Mutating a nanobody against an Iodobacter chemoreceptor zinc-binding domain

The target is a chemoreceptor zinc-binding domain-containing protein from Iodobacter.

Target sequence: MGIFSYFFGKEKSKIDTYEPWELGLDLDAAINAHQNWKNRLELYLSENSTENLDPDIISCDDKCDLGKWIYSDKTSSIRSTEQYKTLLAAHKKFHYSAGNVVILSRLGKKEQANSAFENEYKLISEKVVFILDSMKRHTSF

Starting nanobody, numbered sequentially along the chain: QVQLVESGGGLVQAEGSLRLSCLVSGDVRRIRSVGWYRQAPGKQREFVARIILDFFINYADSVRGRFTISKDNSKKTLYLQMGSLQPEDTAVYYCRLDREGSYWGQGTQVTVSS

The two are predicted to dock like this:
Amino acid sequence: MGIFSYFFGKEKSKIDTYEPWELGLDLDAAINAHQNWKNRLELYLSENSTENLDPDIISCDDKCDLGKWIYSDKTSSIRSTEQYKTLLAAHKKFHYSAGNVVILSRLGKKEQANSAFENEYKLISEKVVFILDSMKRHTSF
Amino acid sequence: QVQLVESGGGLVQAEGSLRLSCLVSGDVRRIRSVGWYRQAPGKQREFVARIILDFFINYADSVRGRFTISKDNSKKTLYLQMGSLQPEDTAVYYCRLDREGSYWGQGTQVTVSS
């Protein structure tokens, strides 16, 4: 009974009703991953990191778990919302700004790299984490 | 079980405003979305606005910019603020809540006179 009702409900929602939707993203893991980028870049800029950061990979917004979710079929029903568009744009800018910090550091432009980290990367990183944290808070009245 | 009771409908002049309320009672945990639909006489029920996971807000194109959905968690109430109303907005407005299944209110009539 439940299986057949579930299937019929899905077809009906394509015409005039919204189908029930699950997030499909581990928000705690996504927040932690993006907060850890701040620490990784700080260590990289202070030359206390053993990591070889590749700015071409870092600049890609579709390789991390959040990016994979953003471009997955799980987001098809929310893509027209302003909140999704804001998250997509902020997440793209996060990856671009992180890559830019690494590029400037590799070019020996220490002052510019630190400025990009403090004045561009940190702001967008906080925005991404704020959006994810806001999504985490509520599934009830 | 979940119960939804709409209120705030009525007769209003074109270009007027109206605020609909939907009181939610019962088990309100793990709500996936809450929203408003409407049905004009002789037409299919259509989506108006919804809040998904208490975060994502979507509007039908026909109401974007004129209607605002919101909710007050302390009062367990979903709202639809309707502005710049036109005769084409005349319909029965329904509150809908989705969790493991879909729940509907009984509807409230909105009539916009020219």
């Amino acid at each position: 009974m439940g299986i057949f009702s579930y299937f019929f409900g899905k077809e009906k929602s394509k015409i005039d009703t919204y189908e029930p939707w699950e997030l499909g993203l581990d928000l705690d893991a996504a927040i932690n991953a993006h907060q850890n980028w701040k620490n990784r870049l700080e260590l990289y800029l202070s030359e206390n990191s053993t990591e070889n950061l590749d700015p071409d990979i870092i600049s890609c917004d579709d390789k991390c778990d959040l990016g994979k979710w953003i471009y997955s079929d799980k987001t098809s029903s929310i893509r027209s919302t302003e909140q999704y568009k804001t998250l997509l744009a902020a997440h793209k800018k996060f990856h671009y700004s992180a890559g830019n910090v690494v590029i400037l550091s590799r070019l020996g432009k220490k002052e510019q790299a630190n400025s990009a980290f403090e004045n561009e990367y940190k702001l967008i990183s906080e925005k991404v984490v704020f959006i994810l944290d806001s999504m985490k808070r509520h599934t009830s009245f | 079980q979940v119960q939804l009771v709409e209120s705030g409908g009525g007769l209003v002049q074109a270009e007027g405003s109206l605020r609909l309320s939907c009181l939610v009672s019962g088990d309100v945990r793990r709500i996936r979305s809450v929203g408003w639909y409407r049905q004009a006489p002789g037409k299919q029920r259509e989506f108006v606005a919804r809040i998904i996971l208490d975060f994502f807000i979507n509007y039908a194109d026909s109401v974007r910019g004129r209607f605002t959905i919101s909710k007050d968690n302390s009062k367990k109430t979903l709202y639809l603020q309707m502005g710049s109303l036109q005769p084409e907005d005349t319909a029965v407005y329904y509150c809908r809540l989705d969790r493991e299944g879909s729940y509907w209110g009984q509807g409230t009539q909105v009539t916009v006179s020219s």

Every structure and binding outcome here is a computed prediction, and nothing has been measured.

Round 1. The L53W+I57F+R96K variant is predicted to bind better than the starting design. In the nanobody's CDR2, Leu53 rests on the target's Trp21 and Leu23. As the pose shifts, the larger Trp53 keeps Leu23 and reaches Tyr18 and Ile78 instead of Trp21. Phe57 retains its backbone hydrogen bond to target Gln83, while CDR3's Lys96 loses the bond arginine made to the Tyr18 backbone. Broader hydrophobic packing may explain the gain, though no mutation is isolated. All three carry forward.

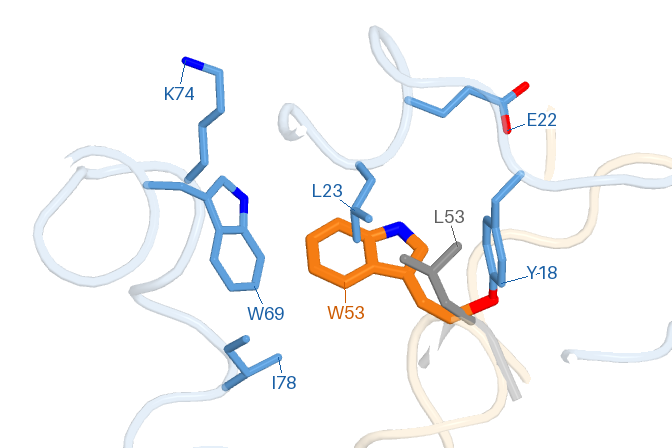
L53W near target Tyr18, Leu23 and Ile78, with the old binder laid onto the new pose, the old side chain gray, the new one orange and target residues blue. Only one of the repeated predictions is pictured each time, with dashes for its possible hydrogen bonds; only those that persist from model to model count as bonds in the text.

Round 2. The predicted effect of R29K+N58E on binding is positive. Lys29 in CDR1 settles against target Ser140, which arginine only grazed. In CDR2, Glu58 gives up asparagine's hydrogen bonds to target Ser80 and the Ser77 backbone, along with most of its contact with Thr81. Elsewhere, the nanobody's Arg32 gains packing on Trp21 and a hydrogen bond to Ser77, and Trp53 trades Tyr18 for a bond to the Trp21 backbone. These rearrangements may outweigh the losses. Both mutations join the running best.

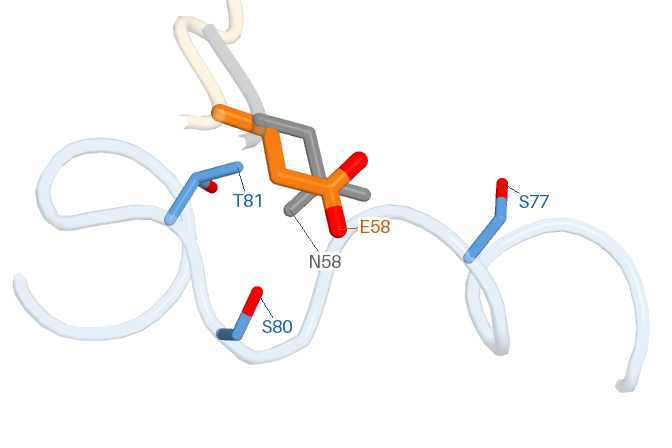
N58E beside target Ser77, Ser80 and Thr81.

Round 3. As a variant of the running best, F56M+E58Y+E100F is a far weaker predicted binder. It has no reliable pose, so only the old contacts offer clues. CDR2's Phe56 nestles among target Trp69, Ile78, Thr81, Gln83, Tyr84 and Met135, and flexible methionine may fill that space less well than a flat ring. The other mutations put bulky aromatics at the lightly engaged position 58 and at CDR3 position 100, which lies against target Trp21.

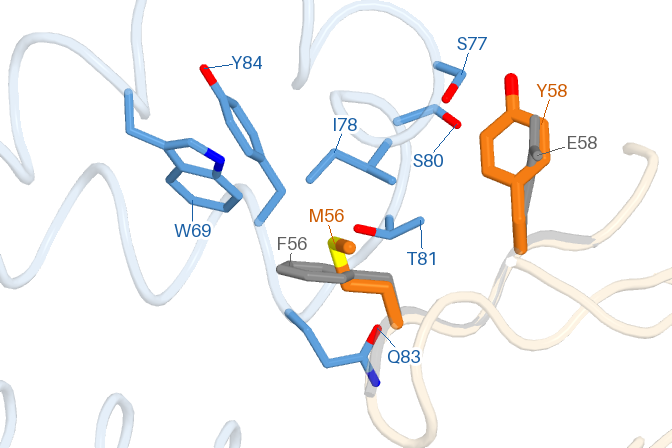
F56M and E58Y laid onto the earlier pose, near target Trp69, Ile78, Ser80 and Tyr84.

Round 4. R32K+V34A+R50M against the running best: much weaker in prediction. The variant cannot be placed with confidence. CDR1's Arg32 both packs on target Trp21 and hydrogen-bonds to Ser77, a double role that lysine may struggle to fill without the flat guanidinium group. Alanine at 34 offers target Phe141 less surface than valine. CDR2's Arg50 only brushes Ser77, so its contacts say little.

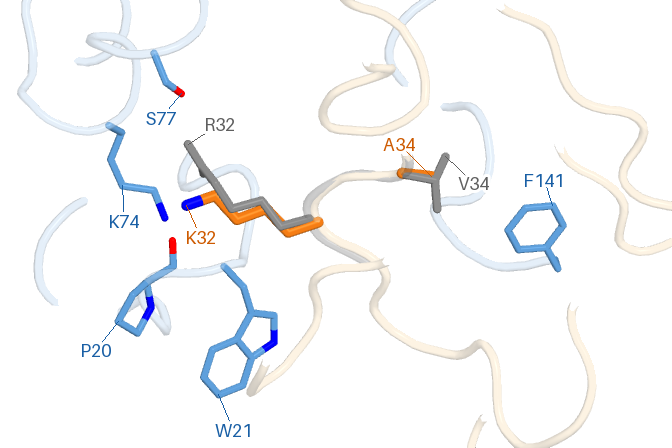
R32K and V34A laid onto the earlier pose, near target Trp21, Ser77 and Phe141.

Round 5. Predicted binding with W53K+F57I worsens sharply. No dependable pose emerges. Trp53 spreads across target Glu22, Leu23, Lys74 and Ile78, and lysine would bring a thin, charged chain to hydrophobic residues and another positive charge. Isoleucine at 57 already supported the Gln83 backbone bond in the starting design, which makes position 53 the likelier culprit.

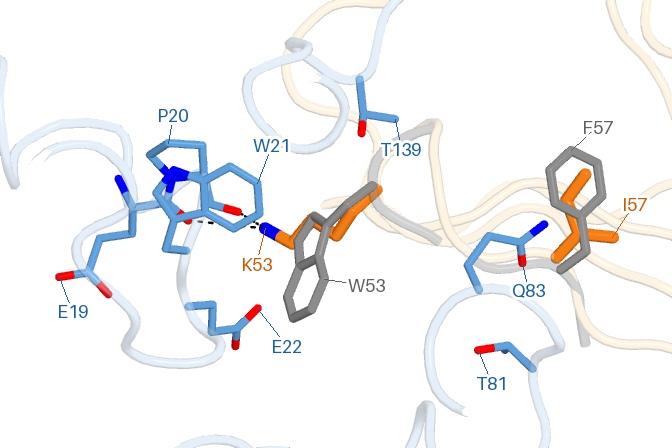
W53K and F57I with target Trp21, Glu22, Thr81 and Gln83.

Round 6. The W53G+F57R variant is predicted to bind far worse than the running best. Its placement is uncertain. Glycine removes the whole side chain that covers target Leu23 and Ile78 and may also loosen CDR2. Arginine replaces the ring lying against target Gln83 with a flexible, charged group, so either mutation could contribute.

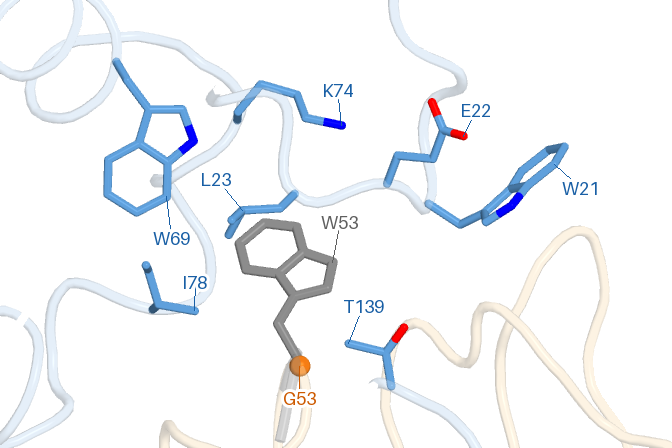
W53G laid onto the earlier pose, near target Trp21, Leu23, Lys74 and Ile78.

Round 7. The computed effect of F55M+F56S on binding is strongly negative. The model settles on no convincing arrangement. In the running best, CDR2's Phe55 lies against target Gln83, Ile131, Ser134 and Met135, all in helices, with Phe56 packed next door. Methionine stays hydrophobic but lacks a ring, and small, polar serine would probably leave much of Phe56's space empty.

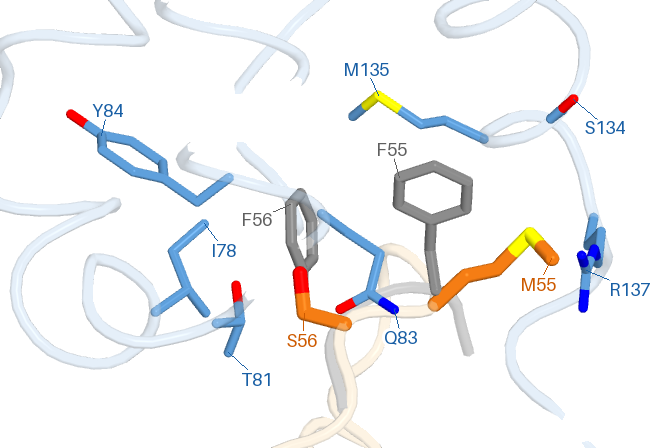
F55M and F56S laid onto the earlier pose, near target Ile78, Gln83, Tyr84 and Met135.

Round 8. As a variant of the running best, F57W+R99K is expected to be a much weaker binder. Trp57 keeps both the backbone bond and the packing with target Gln83. In CDR3, Lys99 loses arginine's faint touch on target Trp21, and the nanobody's Trp53 loses its bond to the Trp21 backbone. These modest changes do not explain so large a drop.

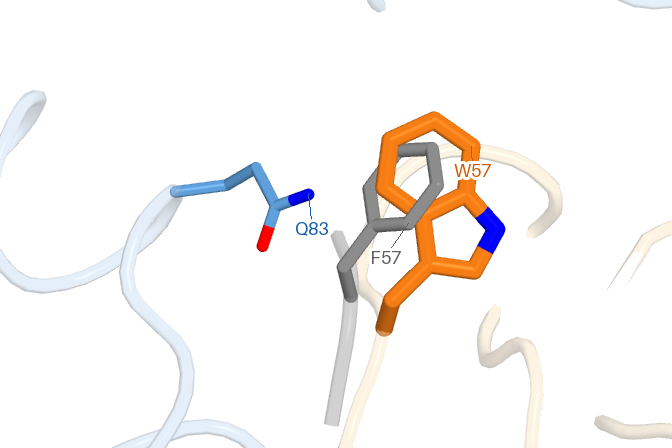
F57W beside target Gln83.

Round 9. R30I+V34R+F57V against the running best: far weaker, by prediction. The nanobody adopts a different pose. CDR1's Arg30 had packed on target Trp21 and shared a backbone hydrogen bond with Thr139, whereas Ile30 lands on Glu120 and Leu123. Arg34 and Val57 lose their respective contacts with Phe141 and Gln83. A long, charged residue plausibly fits poorly where valine met Phe141, but the blame cannot be divided.

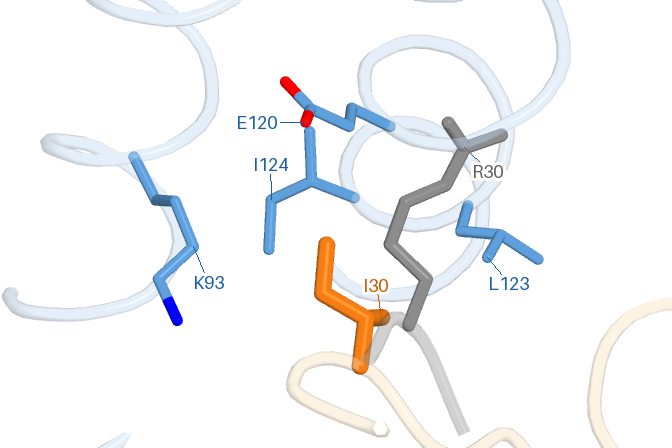
R30I near target Glu120 and Leu123, with the old binder laid onto the new pose.

Round 10. Predicted binding with V28D+F57H holds about level. His57 preserves both interactions with target Gln83, and CDR1's Asp28 swaps a backbone bond to Phe141 for one to Ser140. The nanobody gains contacts from Trp53 to Trp69, Asp54 to the Thr139 backbone and Arg99 to Trp21, while Arg30 leaves Trp21. Backbone bonds need no particular side chain, which may help explain the tolerance. The running best is unchanged.

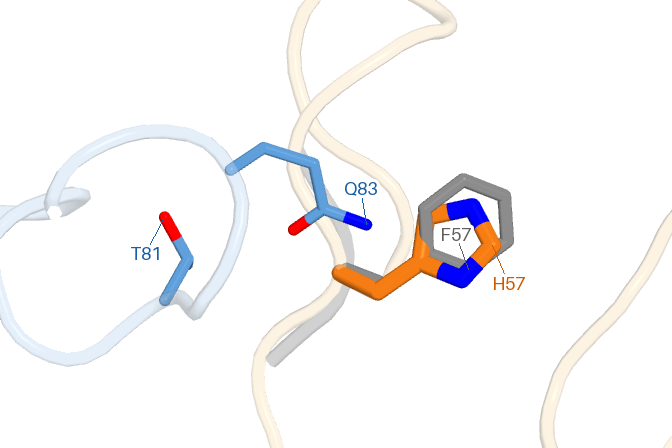
F57H beside target Thr81 and Gln83.

Round 11. The R30E+F55L variant is modelled as binding far worse than the running best. The nanobody docks differently, with Glu30 leaving target Trp21 and Thr139 to form salt bridges with Lys93 and Lys127. Leu55 abandons the Ile131 and Met135 patch for Phe8 and Glu82. The new charge pairs apparently cannot make up for the original interface.

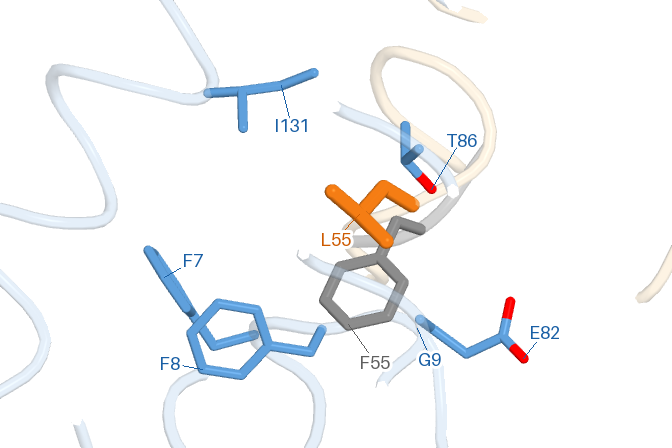
F55L near target Phe8 and Glu82, with the old binder laid onto the new pose.

Round 12. The predicted effect of R32L+F56Y on binding is heavily negative. There is no trustworthy pose to inspect. Leucine at 32 could still cover target Trp21, but its side chain cannot hydrogen-bond to Ser77. Tyrosine at 56 keeps the ring and adds a hydroxyl, which may lack room or a partner in the closely packed site around target Ile78 and Tyr84.

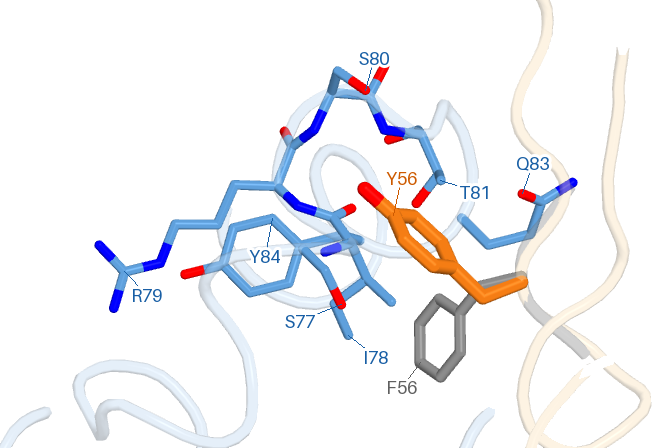
F56Y laid onto the earlier pose, near target Ile78, Thr81, Gln83 and Tyr84.

Round 13. As a variant of the running best, R30W+D54I is a far weaker binder in the model. Its position on the target is unresolved. Rigid tryptophan may not fit where Arg30 meets target Trp21 and Thr139. CDR2's Asp54 sits against target His138, and branched, nonpolar isoleucine could disturb that contact or the loop presenting Phe55 and Phe56.

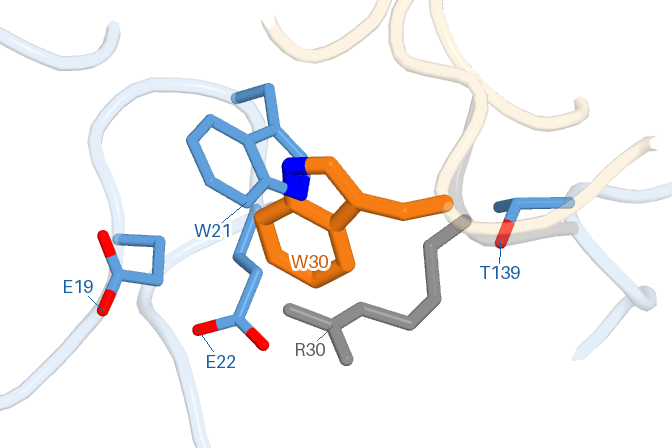
R30W laid onto the earlier pose, near target Trp21, Glu22 and Thr139.

Round 14. W53G+R99L against the running best: much weaker predicted binding. No credible pose is found. Arg99 makes only glancing contact with target Trp21, so the loss of Trp53's packing on Leu23, Lys74 and Ile78 is the more natural suspect. That agrees with round 6, although glycine has company both times.

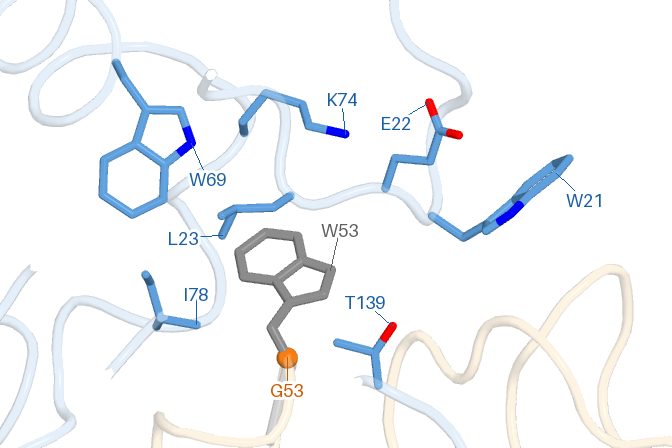
W53G laid onto the earlier pose, among target Glu22, Leu23, Lys74 and Ile78.

Round 15. Computed binding with R30Q+R32L+E58R worsens greatly. The docking is inconclusive. Both CDR1 arginines that rest on target Trp21 are gone, along with the side chain that bonds to Ser77. Arginine can stack against an aromatic ring, so their loss may be costly. Position 58 also reverses charge beside target Ser80 and Thr81, with unknown effect.

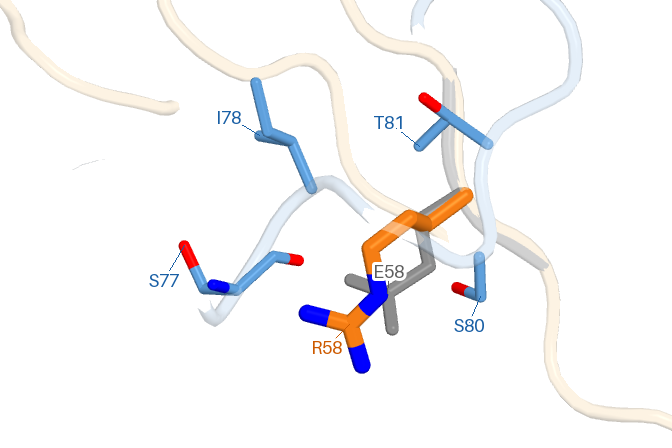
E58R laid onto the earlier pose, near target Ser77, Ser80 and Thr81.

Round 16. The I52V+W53G+E58Y variant is predicted to bind much worse than the running best. It also lacks a well-defined pose. Ile52 and Trp53 both pack on target Ile78, so shortening one and stripping the other probably leaves that hydrophobic residue poorly covered. Tyr58 adds bulk at the interface's edge, but its share cannot be separated.

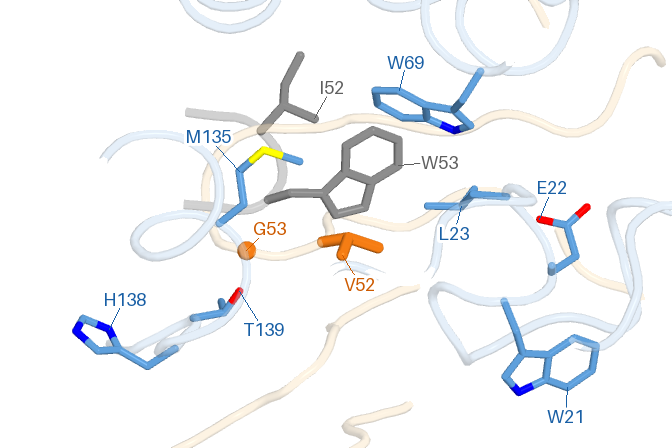
W53G and I52V with target Trp21, Leu23, Trp69 and Met135.

Round 17. The modelled effect of S33A+R99A on binding is positive. CDR1 position 33 has no lasting target contact before or after, and Ala99 skims target Trp21 much as arginine did. The nanobody's Arg32 adds packing on Pro20, and Trp53 moves its hydrogen bond from the backbone of Trp21 to that of Pro20. The alanines may help their neighbors settle, but their own contacts do not explain the gain. Both are kept.

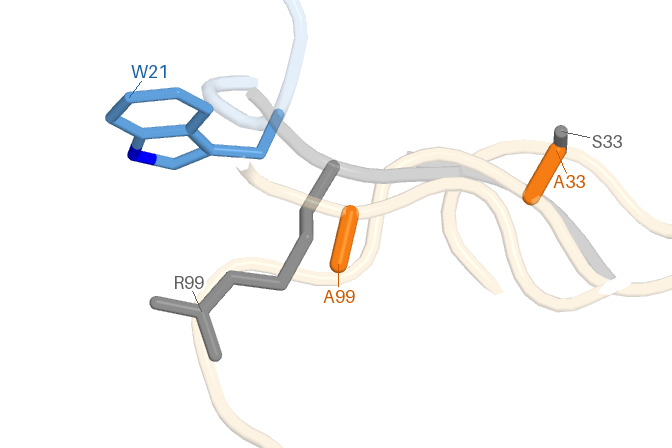
R99A and S33A with target Trp21.

The best design overall is the one from round 17, carrying R29K+S33A+L53W+I57F+N58E+R96K+R99A. It has a confidently modelled interface and is predicted to bind far better than the starting nanobody.

Final sequence: QVQLVESGGGLVQAEGSLRLSCLVSGDVKRIRAVGWYRQAPGKQREFVARIIWDFFFEYADSVRGRFTISKDNSKKTLYLQMGSLQPEDTAVYYCKLDAEGSYWGQGTQVTVSS

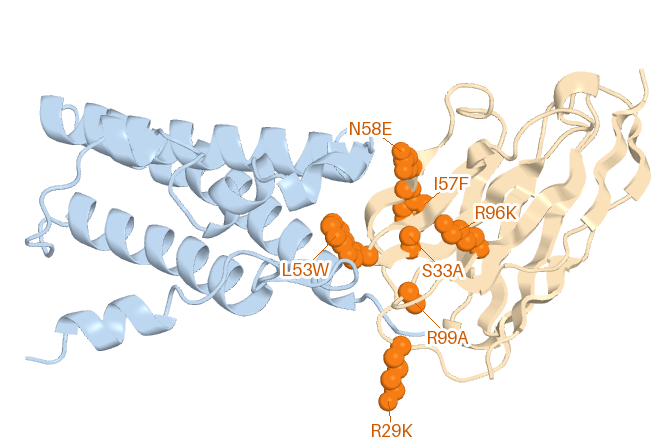
The final complex, with the target pale blue, the nanobody pale orange and side chains that differ from the start as orange spheres.

Against this target, the predictions favor an aromatic CDR2. Nanobody Trp53 covers target Leu23 and Ile78, helped on the latter by Ile52. Phe55 lies on Ile131 and Met135, and Phe56 fills the site bounded by Trp69, Ile78 and Tyr84. Position 57 supplies a backbone bond to Gln83, with phenylalanine retained and histidine apparently tolerated.

They also favor keeping the nanobody's Arg30 and Arg32 against target Trp21, with Arg32 bonding to Ser77. The target's terminal Phe141 is best served by the existing nonpolar contacts from nanobody Val24, Ile31 and Val34, flanked by framework Lys71 and Lys76. Peripheral positions 33 and 99 can be as small as alanine.

The predictions argue against glycine or lysine at nanobody position 53, and against replacing Phe55, Phe56, Val34 or either of those arginines, even with similar residues. Every variant combined mutations, so these are patterns across designs, and the cost of any single change remains an inference.